Side-chain swaps in a minibinder against inorganic diphosphatase

The starting design is an 87-residue helical minibinder that rests its first and third helices against an inorganic diphosphatase from Bacilli. All structures and binding outcomes here are computed, not measured.

Target: MSRLINVTIDRPIGYKNEQGTVYPINYGHVKNIIAGDGEEQDAYVISNTVNGPIESFEGVLIAIVKRHDDNETKWIISAPGETYTTEELSDKVHFIEQYFDTSIYLVD

Starting design: SKEFIEALLEEFSEALDYIFEKVEEYGIEELEELKGLAKEMFEVLIDIFEEIAENMSFDNSEFFDVLEKFSELIEKIKEEIEEKKSQ

The two are predicted to dock like this:
Amino acid sequence: MSRLINVTIDRPIGYKNEQGTVYPINYGHVKNIIAGDGEEQDAYVISNTVNGPIESFEGVLIAIVKRHDDNETKWIISAPGETYTTEELSDKVHFIEQYFDTSIYLVD
Amino acid sequence: SKEFIEALLEEFSEALDYIFEKVEEYGIEELEELKGLAKEMFEVLIDIFEEIAENMSFDNSEFFDVLEKFSELIEKIKEEIEEKKSQ
Repeated sequence: MSRLINVTIDRPIGYKNEQGTVYPINYGHVKNIIAGDGEEQDAYVISNTVNGPIESFEGVLIAIVKRHDDNETKWIISAPGETYTTEELSDKVHFIEQYFDTSIYLVD
Repeated sequence: SKEFIEALLEEFSEALDYIFEKVEEYGIEELEELKGLAKEMFEVLIDIFEEIAENMSFDNSEFFDVLEKFSELIEKIKEEIEEKKSQ
């Protein structure tokens, strides 16, 4: 059974960044987990249970987006029991990850 | 897959190296014990990963429990560095 992870949403669905990119999925950080840069671990929320902007999400780690250019990862958190292919996840994060050299690794 | 764990361990190794570099840069001798503990926790993460890779059977609860404790310790070290830096 996978560990439940809490994500605090920093950029909800509809958020527009400085470059004009509109976020089609919720994005935030994982409480109590440190990333490689010493800051809190960033995460995308991708789940059939989420249809709009939210403030927080509790779920399970299903995949990691690894950015090769800066050796940084983003976690993908979903509801328990949901499964996705790397191609499906790539499509869902393409809106922003298209600008980076990335790989997606599933948590089996 | 093994790739996600390898990516995580590489990232956490960098976090550890960054913190150790900062502790050395600011000369914070009081943190040597915490540095040692953080290094031991990272070695436990590596051991758990190797067990996962060998057995193809993963109860990731233990990995995340250790990772969470490792992260808490890194945060504590960061806070003490920031206190020293602001003096």

On helix 1, F4 and L8 cover the target's hydrophobic I64, W75 and V107, while E11 hydrogen-bonds to target G36 and T73. On helix 3, F64 and L67 meet target W75, and D65 and E68 form salt bridges with target R3. Each mutant is made from, and compared with, the incumbent, the best design so far.

Would the L8F and N60L mutant be predicted to bind better or worse than the starting design? Far worse. L8 in helix 1 lay against target I64 and W75, while N60 in helix 3 grazed the target's N-terminus. The mutant cannot be placed reliably, so contacts cannot show which swap is responsible.

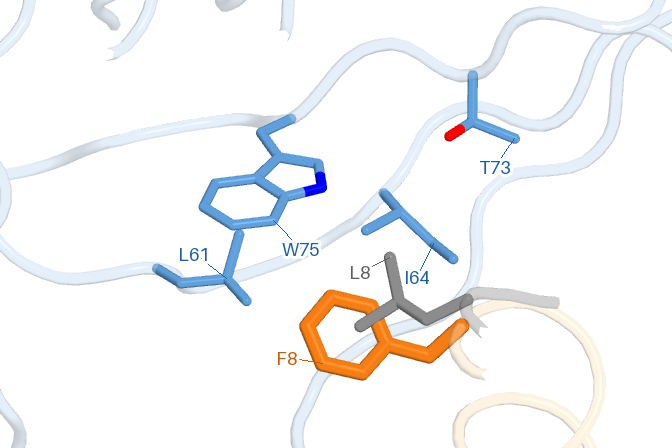
L8F, with the old side chain gray, the new one orange, and target L61, I64, T73 and W75 blue. Here and below, any dashes link polar atoms that lie close in one sampled model; the text counts only contacts that most of the models share.

What do A7V and E11D, both in helix 1, do to predicted affinity? They raise it, and this mutant becomes the incumbent. V7 keeps alanine's contact with target Y105 and also reaches K66. The shorter D11 preserves the hydrogen bonds to target T73 and the G36 backbone, though binder E10 loses its salt bridge. Extra packing may help, but neither swap is tested alone.

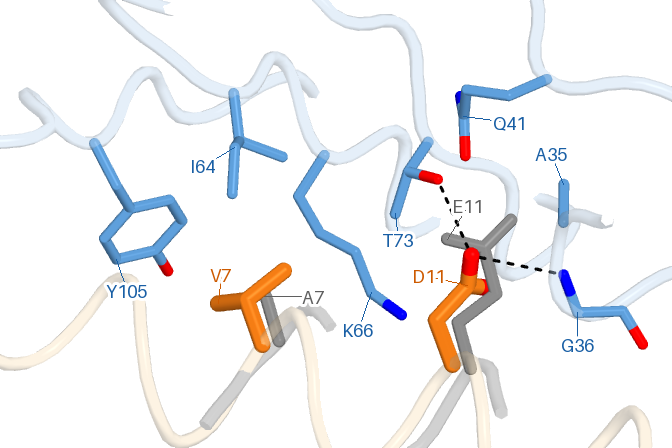
E11D and A7V beside target G36, K66, T73 and Y105.

Is L8I expected to make this a weaker binder? Yes, weaker. Isoleucine touches target I64 and W75 just as leucine does, so the contacts leave the loss unexplained. Branching nearer the backbone may suit this helical position less well.

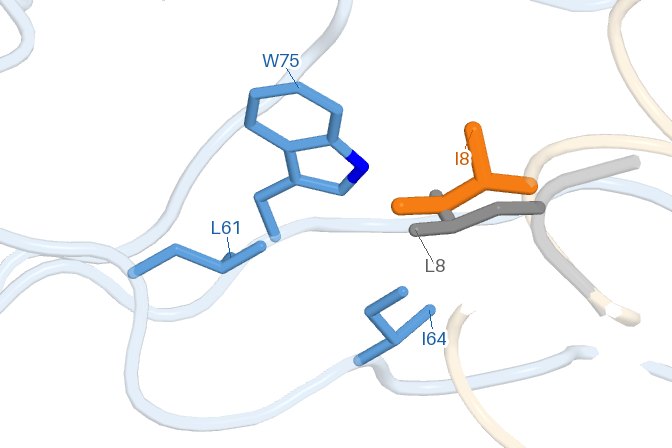
L8I beside target L61, I64 and W75.

If E3D and L67I went into the binder, would the modelled complex be more or less stable? About equally stable, so the incumbent stays. In helix 1, D3 still leans on target Y105. In helix 3, I67 keeps leucine's contact with target I33 but gives up W75, apparently at little net cost.

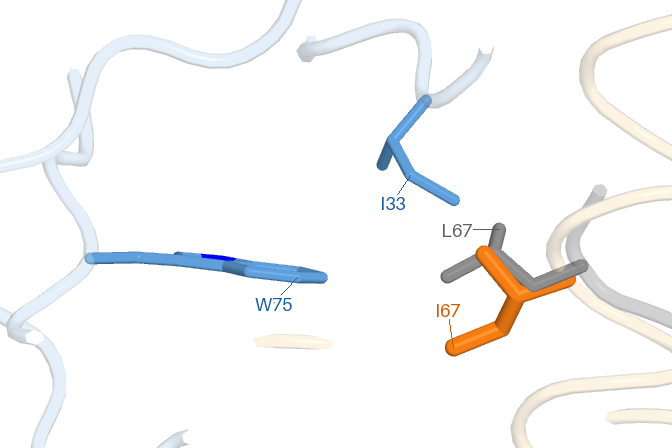
L67I beside target I33 and W75.

Would the E10Q mutant be predicted to bind better or worse than the incumbent? Neither; about the same, and it is not kept. E10 in helix 1 only brushes target K66, and neutral glutamine brushes K66 and N71, suggesting that the charge matters little here.

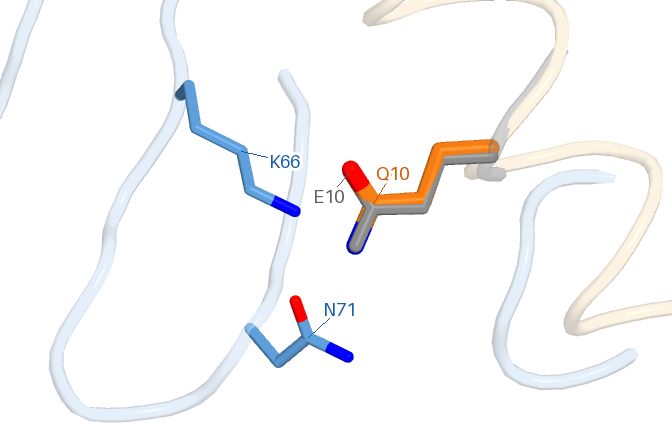
E10Q beside target K66 and N71.

What do E14K and F64I do to computed affinity? They raise it, and both are carried forward. K14 in helix 1 stays against target G36 and adds a hydrogen bond to N71, despite the like charge of target K66 nearby. In helix 3, F64 covered target R3, I5, L61 and W75, whereas isoleucine makes no lasting contact. The binder shifts, and its S1 gains backbone hydrogen bonds with target L106 and V107. The new seating may explain the gain, though neither swap can be credited alone.

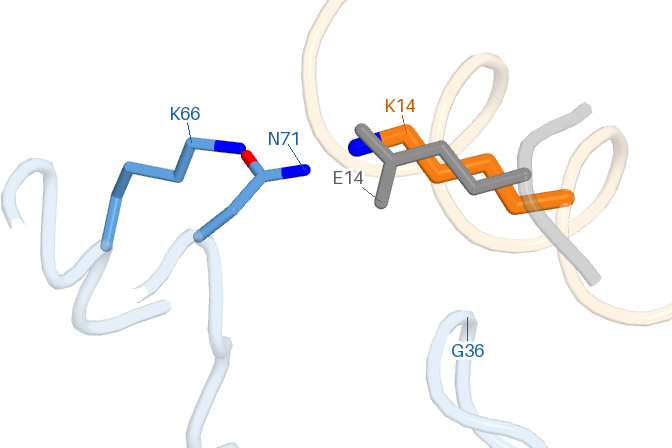
E14K beside target G36, K66 and N71.

Does F49V weaken predicted binding? No, it strengthens it, and V49 joins the incumbent. Neither side chain at this helix 2 position holds a contact with the target, so the interface offers no explanation. A change in packing among the binder's own helices is one possibility.

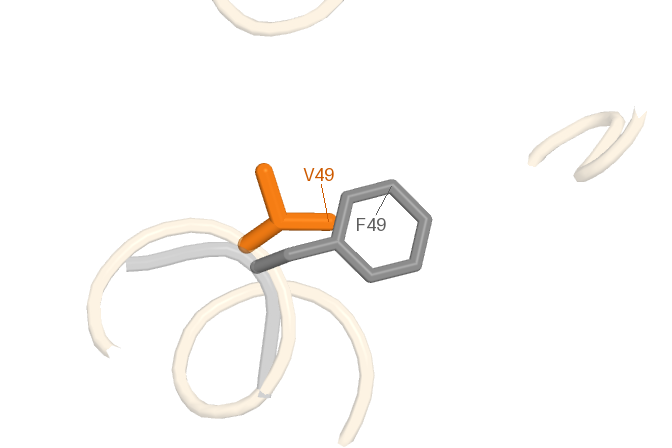
F49V, with no target residue near enough to draw.

With N60M and L67M in helix 3, would the modelled complex be more or less stable? Much less stable. Neither position engages the target steadily in the incumbent, but M60 skims target V107 and M67 settles on I33 and W75. The binder moves, and its S1 loses the bonds to target L106 and V107. Drawing helix 3 back in may compete with the incumbent's seating.

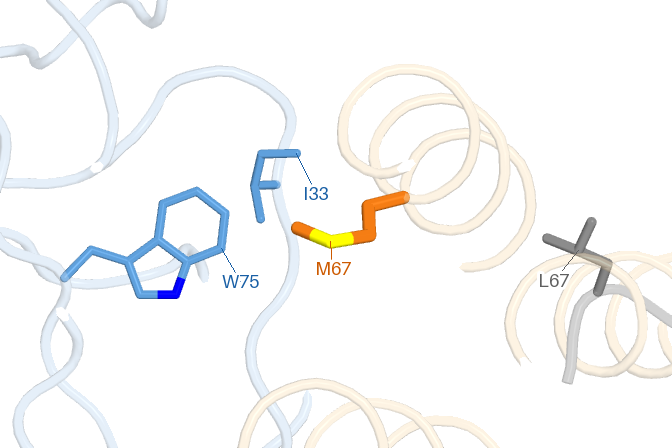
L67M beside target I33 and W75, with the old binder laid onto the new pose.

Would the M41R and S61T mutant be expected to bind better or worse than the incumbent? Worse. M41 in helix 2 rests on target I33 and I34; arginine keeps I33 but trades packing on I34 for a hydrogen bond to its backbone. Binder L8 loses target W75, and binder D11 loses its bond to G36. Position 61 in helix 3 stays out of contact, so a charge on a hydrophobic patch is the likelier, though unproven, cause.

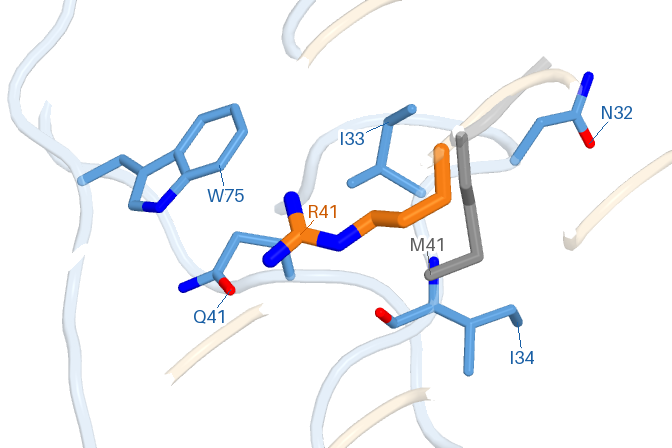
M41R beside target N32, I33, I34 and W75.

What does S13K do to predicted affinity? It reduces it sharply. Neither residue at this helix 1 position engages the target, yet the binder shifts and its S1 loses the bonds to target L106 and V107. The contacts do not reveal why lysine prompts this.

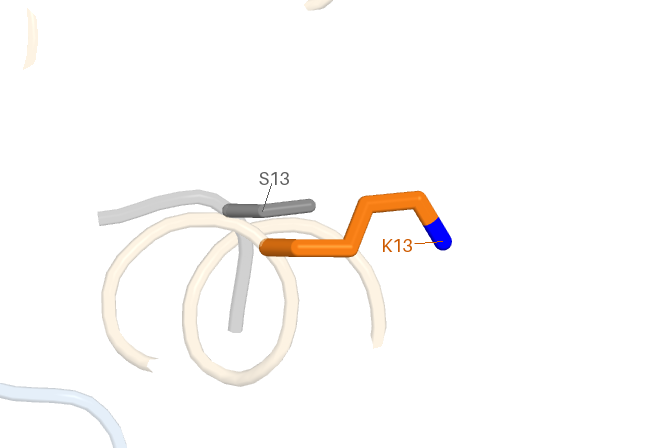
S13K, with no target residue near enough to draw.

Are L8M and E43R predicted to make this a weaker binder? Yes, much weaker. M8 keeps target I64 and W75 and adds L61, while R43 in helix 2 loses glutamate's faint contact with target R3. The binder moves, again breaking its S1 bonds to L106 and V107. Methionine's shape or repulsion between the arginines could each contribute.

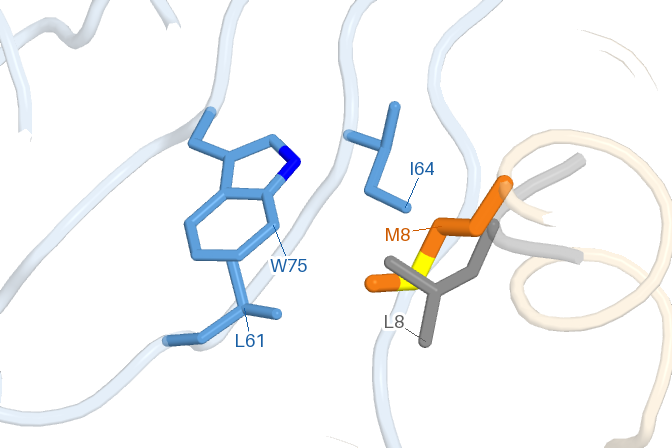
L8M beside target L61, I64 and W75.

If S1D and D47N went in, would the computed complex be more or less stable? Less stable. At the binder's N-terminus, D1 adds packing on target Y105 and L106 but lacks serine's backbone bond with V107. In helix 2, neutral N47 touches target S2 and R3 but loses the salt bridge to R3, which binder E43 now pairs with. Either loss might account for the decline.

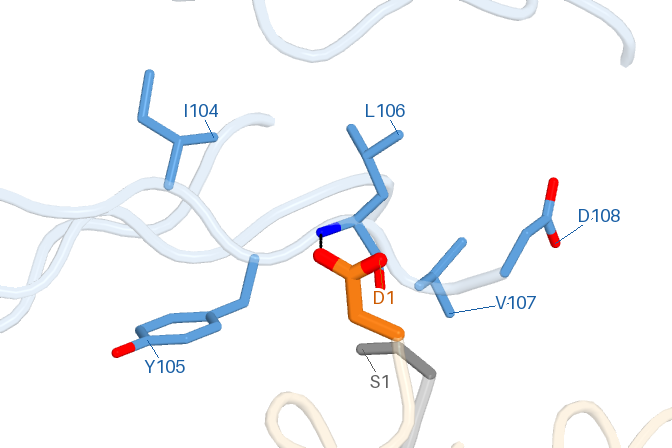
S1D beside target Y105, L106, V107 and D108.

Would the K2F mutant be predicted to bind better or worse than the incumbent? Far worse. Neither side chain, at the start of helix 1, has a lasting target contact. The binder nevertheless shifts, and neighbouring S1 lets go of target L106 and V107, so the effect seems indirect.

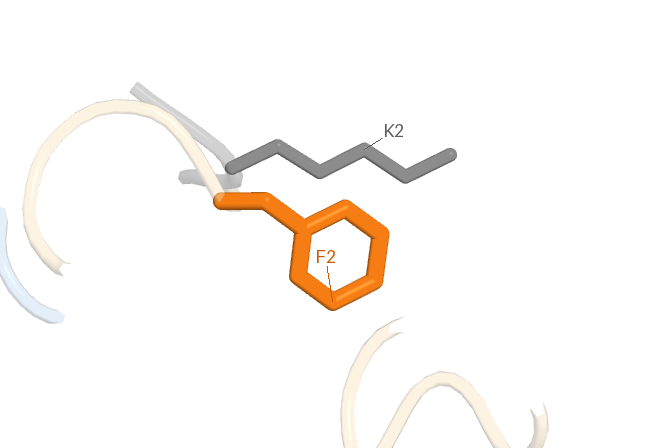
K2F, with no target residue near enough to draw.

What do A15N and V44N do to modelled affinity? They reduce it greatly. In helix 1, A15 touched target I34 and A35, and asparagine keeps only A35. In helix 2, N44 leaves valine's partner, target I33, to hydrogen-bond with R3. Binder D11 also loses its bond to G36, and binder F12 comes off W75. Polar amides probably suit this nonpolar surface poorly, though their effects are not separated.

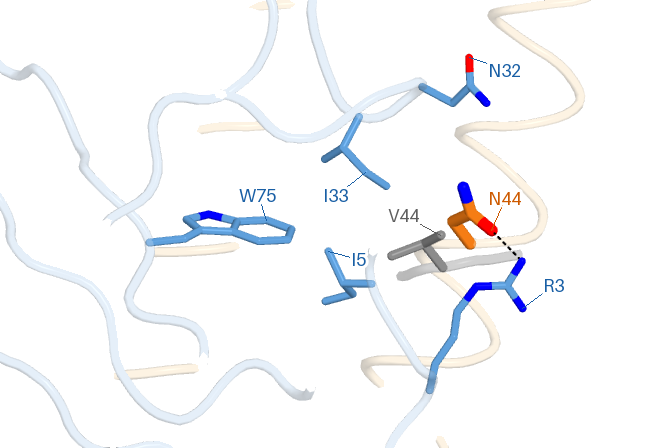
V44N beside target R3, N32, I33 and W75.

Do E40H and I52M, both in helix 2, weaken predicted binding? No, it is about equivalent, and the incumbent stays. H40 still lies against target N32 but lacks glutamate's hydrogen bond to it, while M52 keeps isoleucine's contact with target V107. Preserved packing may be enough here.

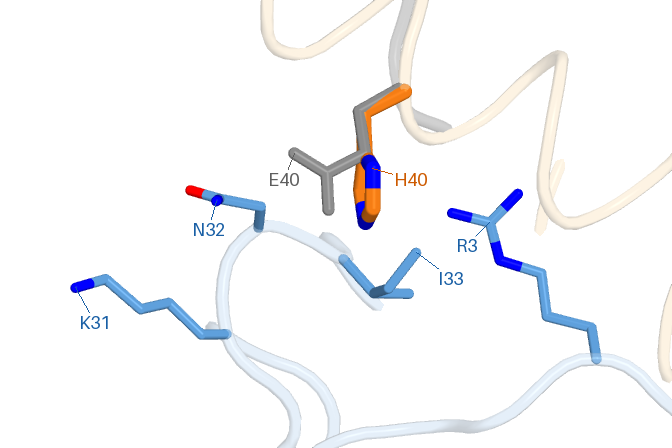
E40H beside target K31, N32 and I33.

If E3A went into the binder, would the modelled complex be more or less stable? Far less stable. Alanine still touches target Y105, but the binder shifts, its S1 loses the bonds to L106 and V107, and helix 3 returns to target R3. Since E3D was tolerated alongside L67I in an earlier incumbent, the acidic group may matter more than length.

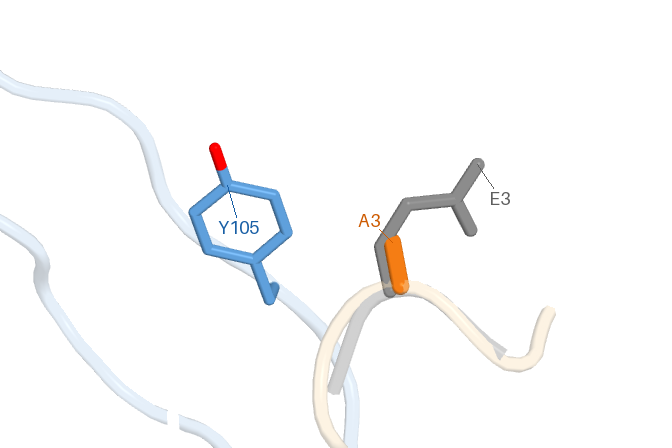
E3A beside target Y105.

The best design overall carries A7V, E11D, E14K, F49V and F64I. It is predicted to bind far better than the start, with a confidently modelled interface.

Final design: SKEFIEVLLEDFSKALDYIFEKVEEYGIEELEELKGLAKEMFEVLIDIVEEIAENMSFDNSEFIDVLEKFSELIEKIKEEIEEKKSQ

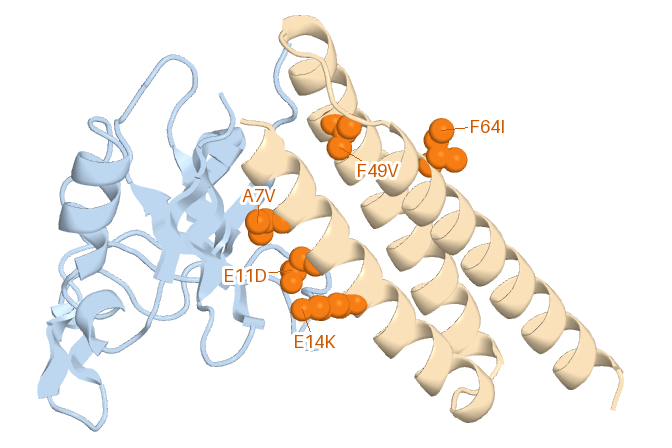
The final complex, with the target pale blue, the binder pale orange and the changed side chains as orange spheres.

The predictions favor a binder that meets this target with helices 1 and 2, its S1 hydrogen-bonded along the backbone of target L106 to D108. They favor hydrophobic side chains at binder positions 4, 7, 8 and 12 over target I64, W75 and Y105, with leucine the best tried at 8. Nonpolar A15, M41 and V44 suit the target's I33 to A35 loop. Acidic residues appear useful at binder position 3, at 11 for target G36 and T73, and at 47 for target R3, while positions 10, 40 and 52 tolerate the swaps tried.

The predictions disfavor S13K, K2F and E3A and, on the weaker evidence of paired swaps, polar residues against the I33 loop or methionines that bring helix 3 back. A new contact is no guarantee of improvement: every mutant that shifts the binder and breaks its S1 bonds to target L106 and V107 is predicted to bind far worse, despite gaining contacts elsewhere.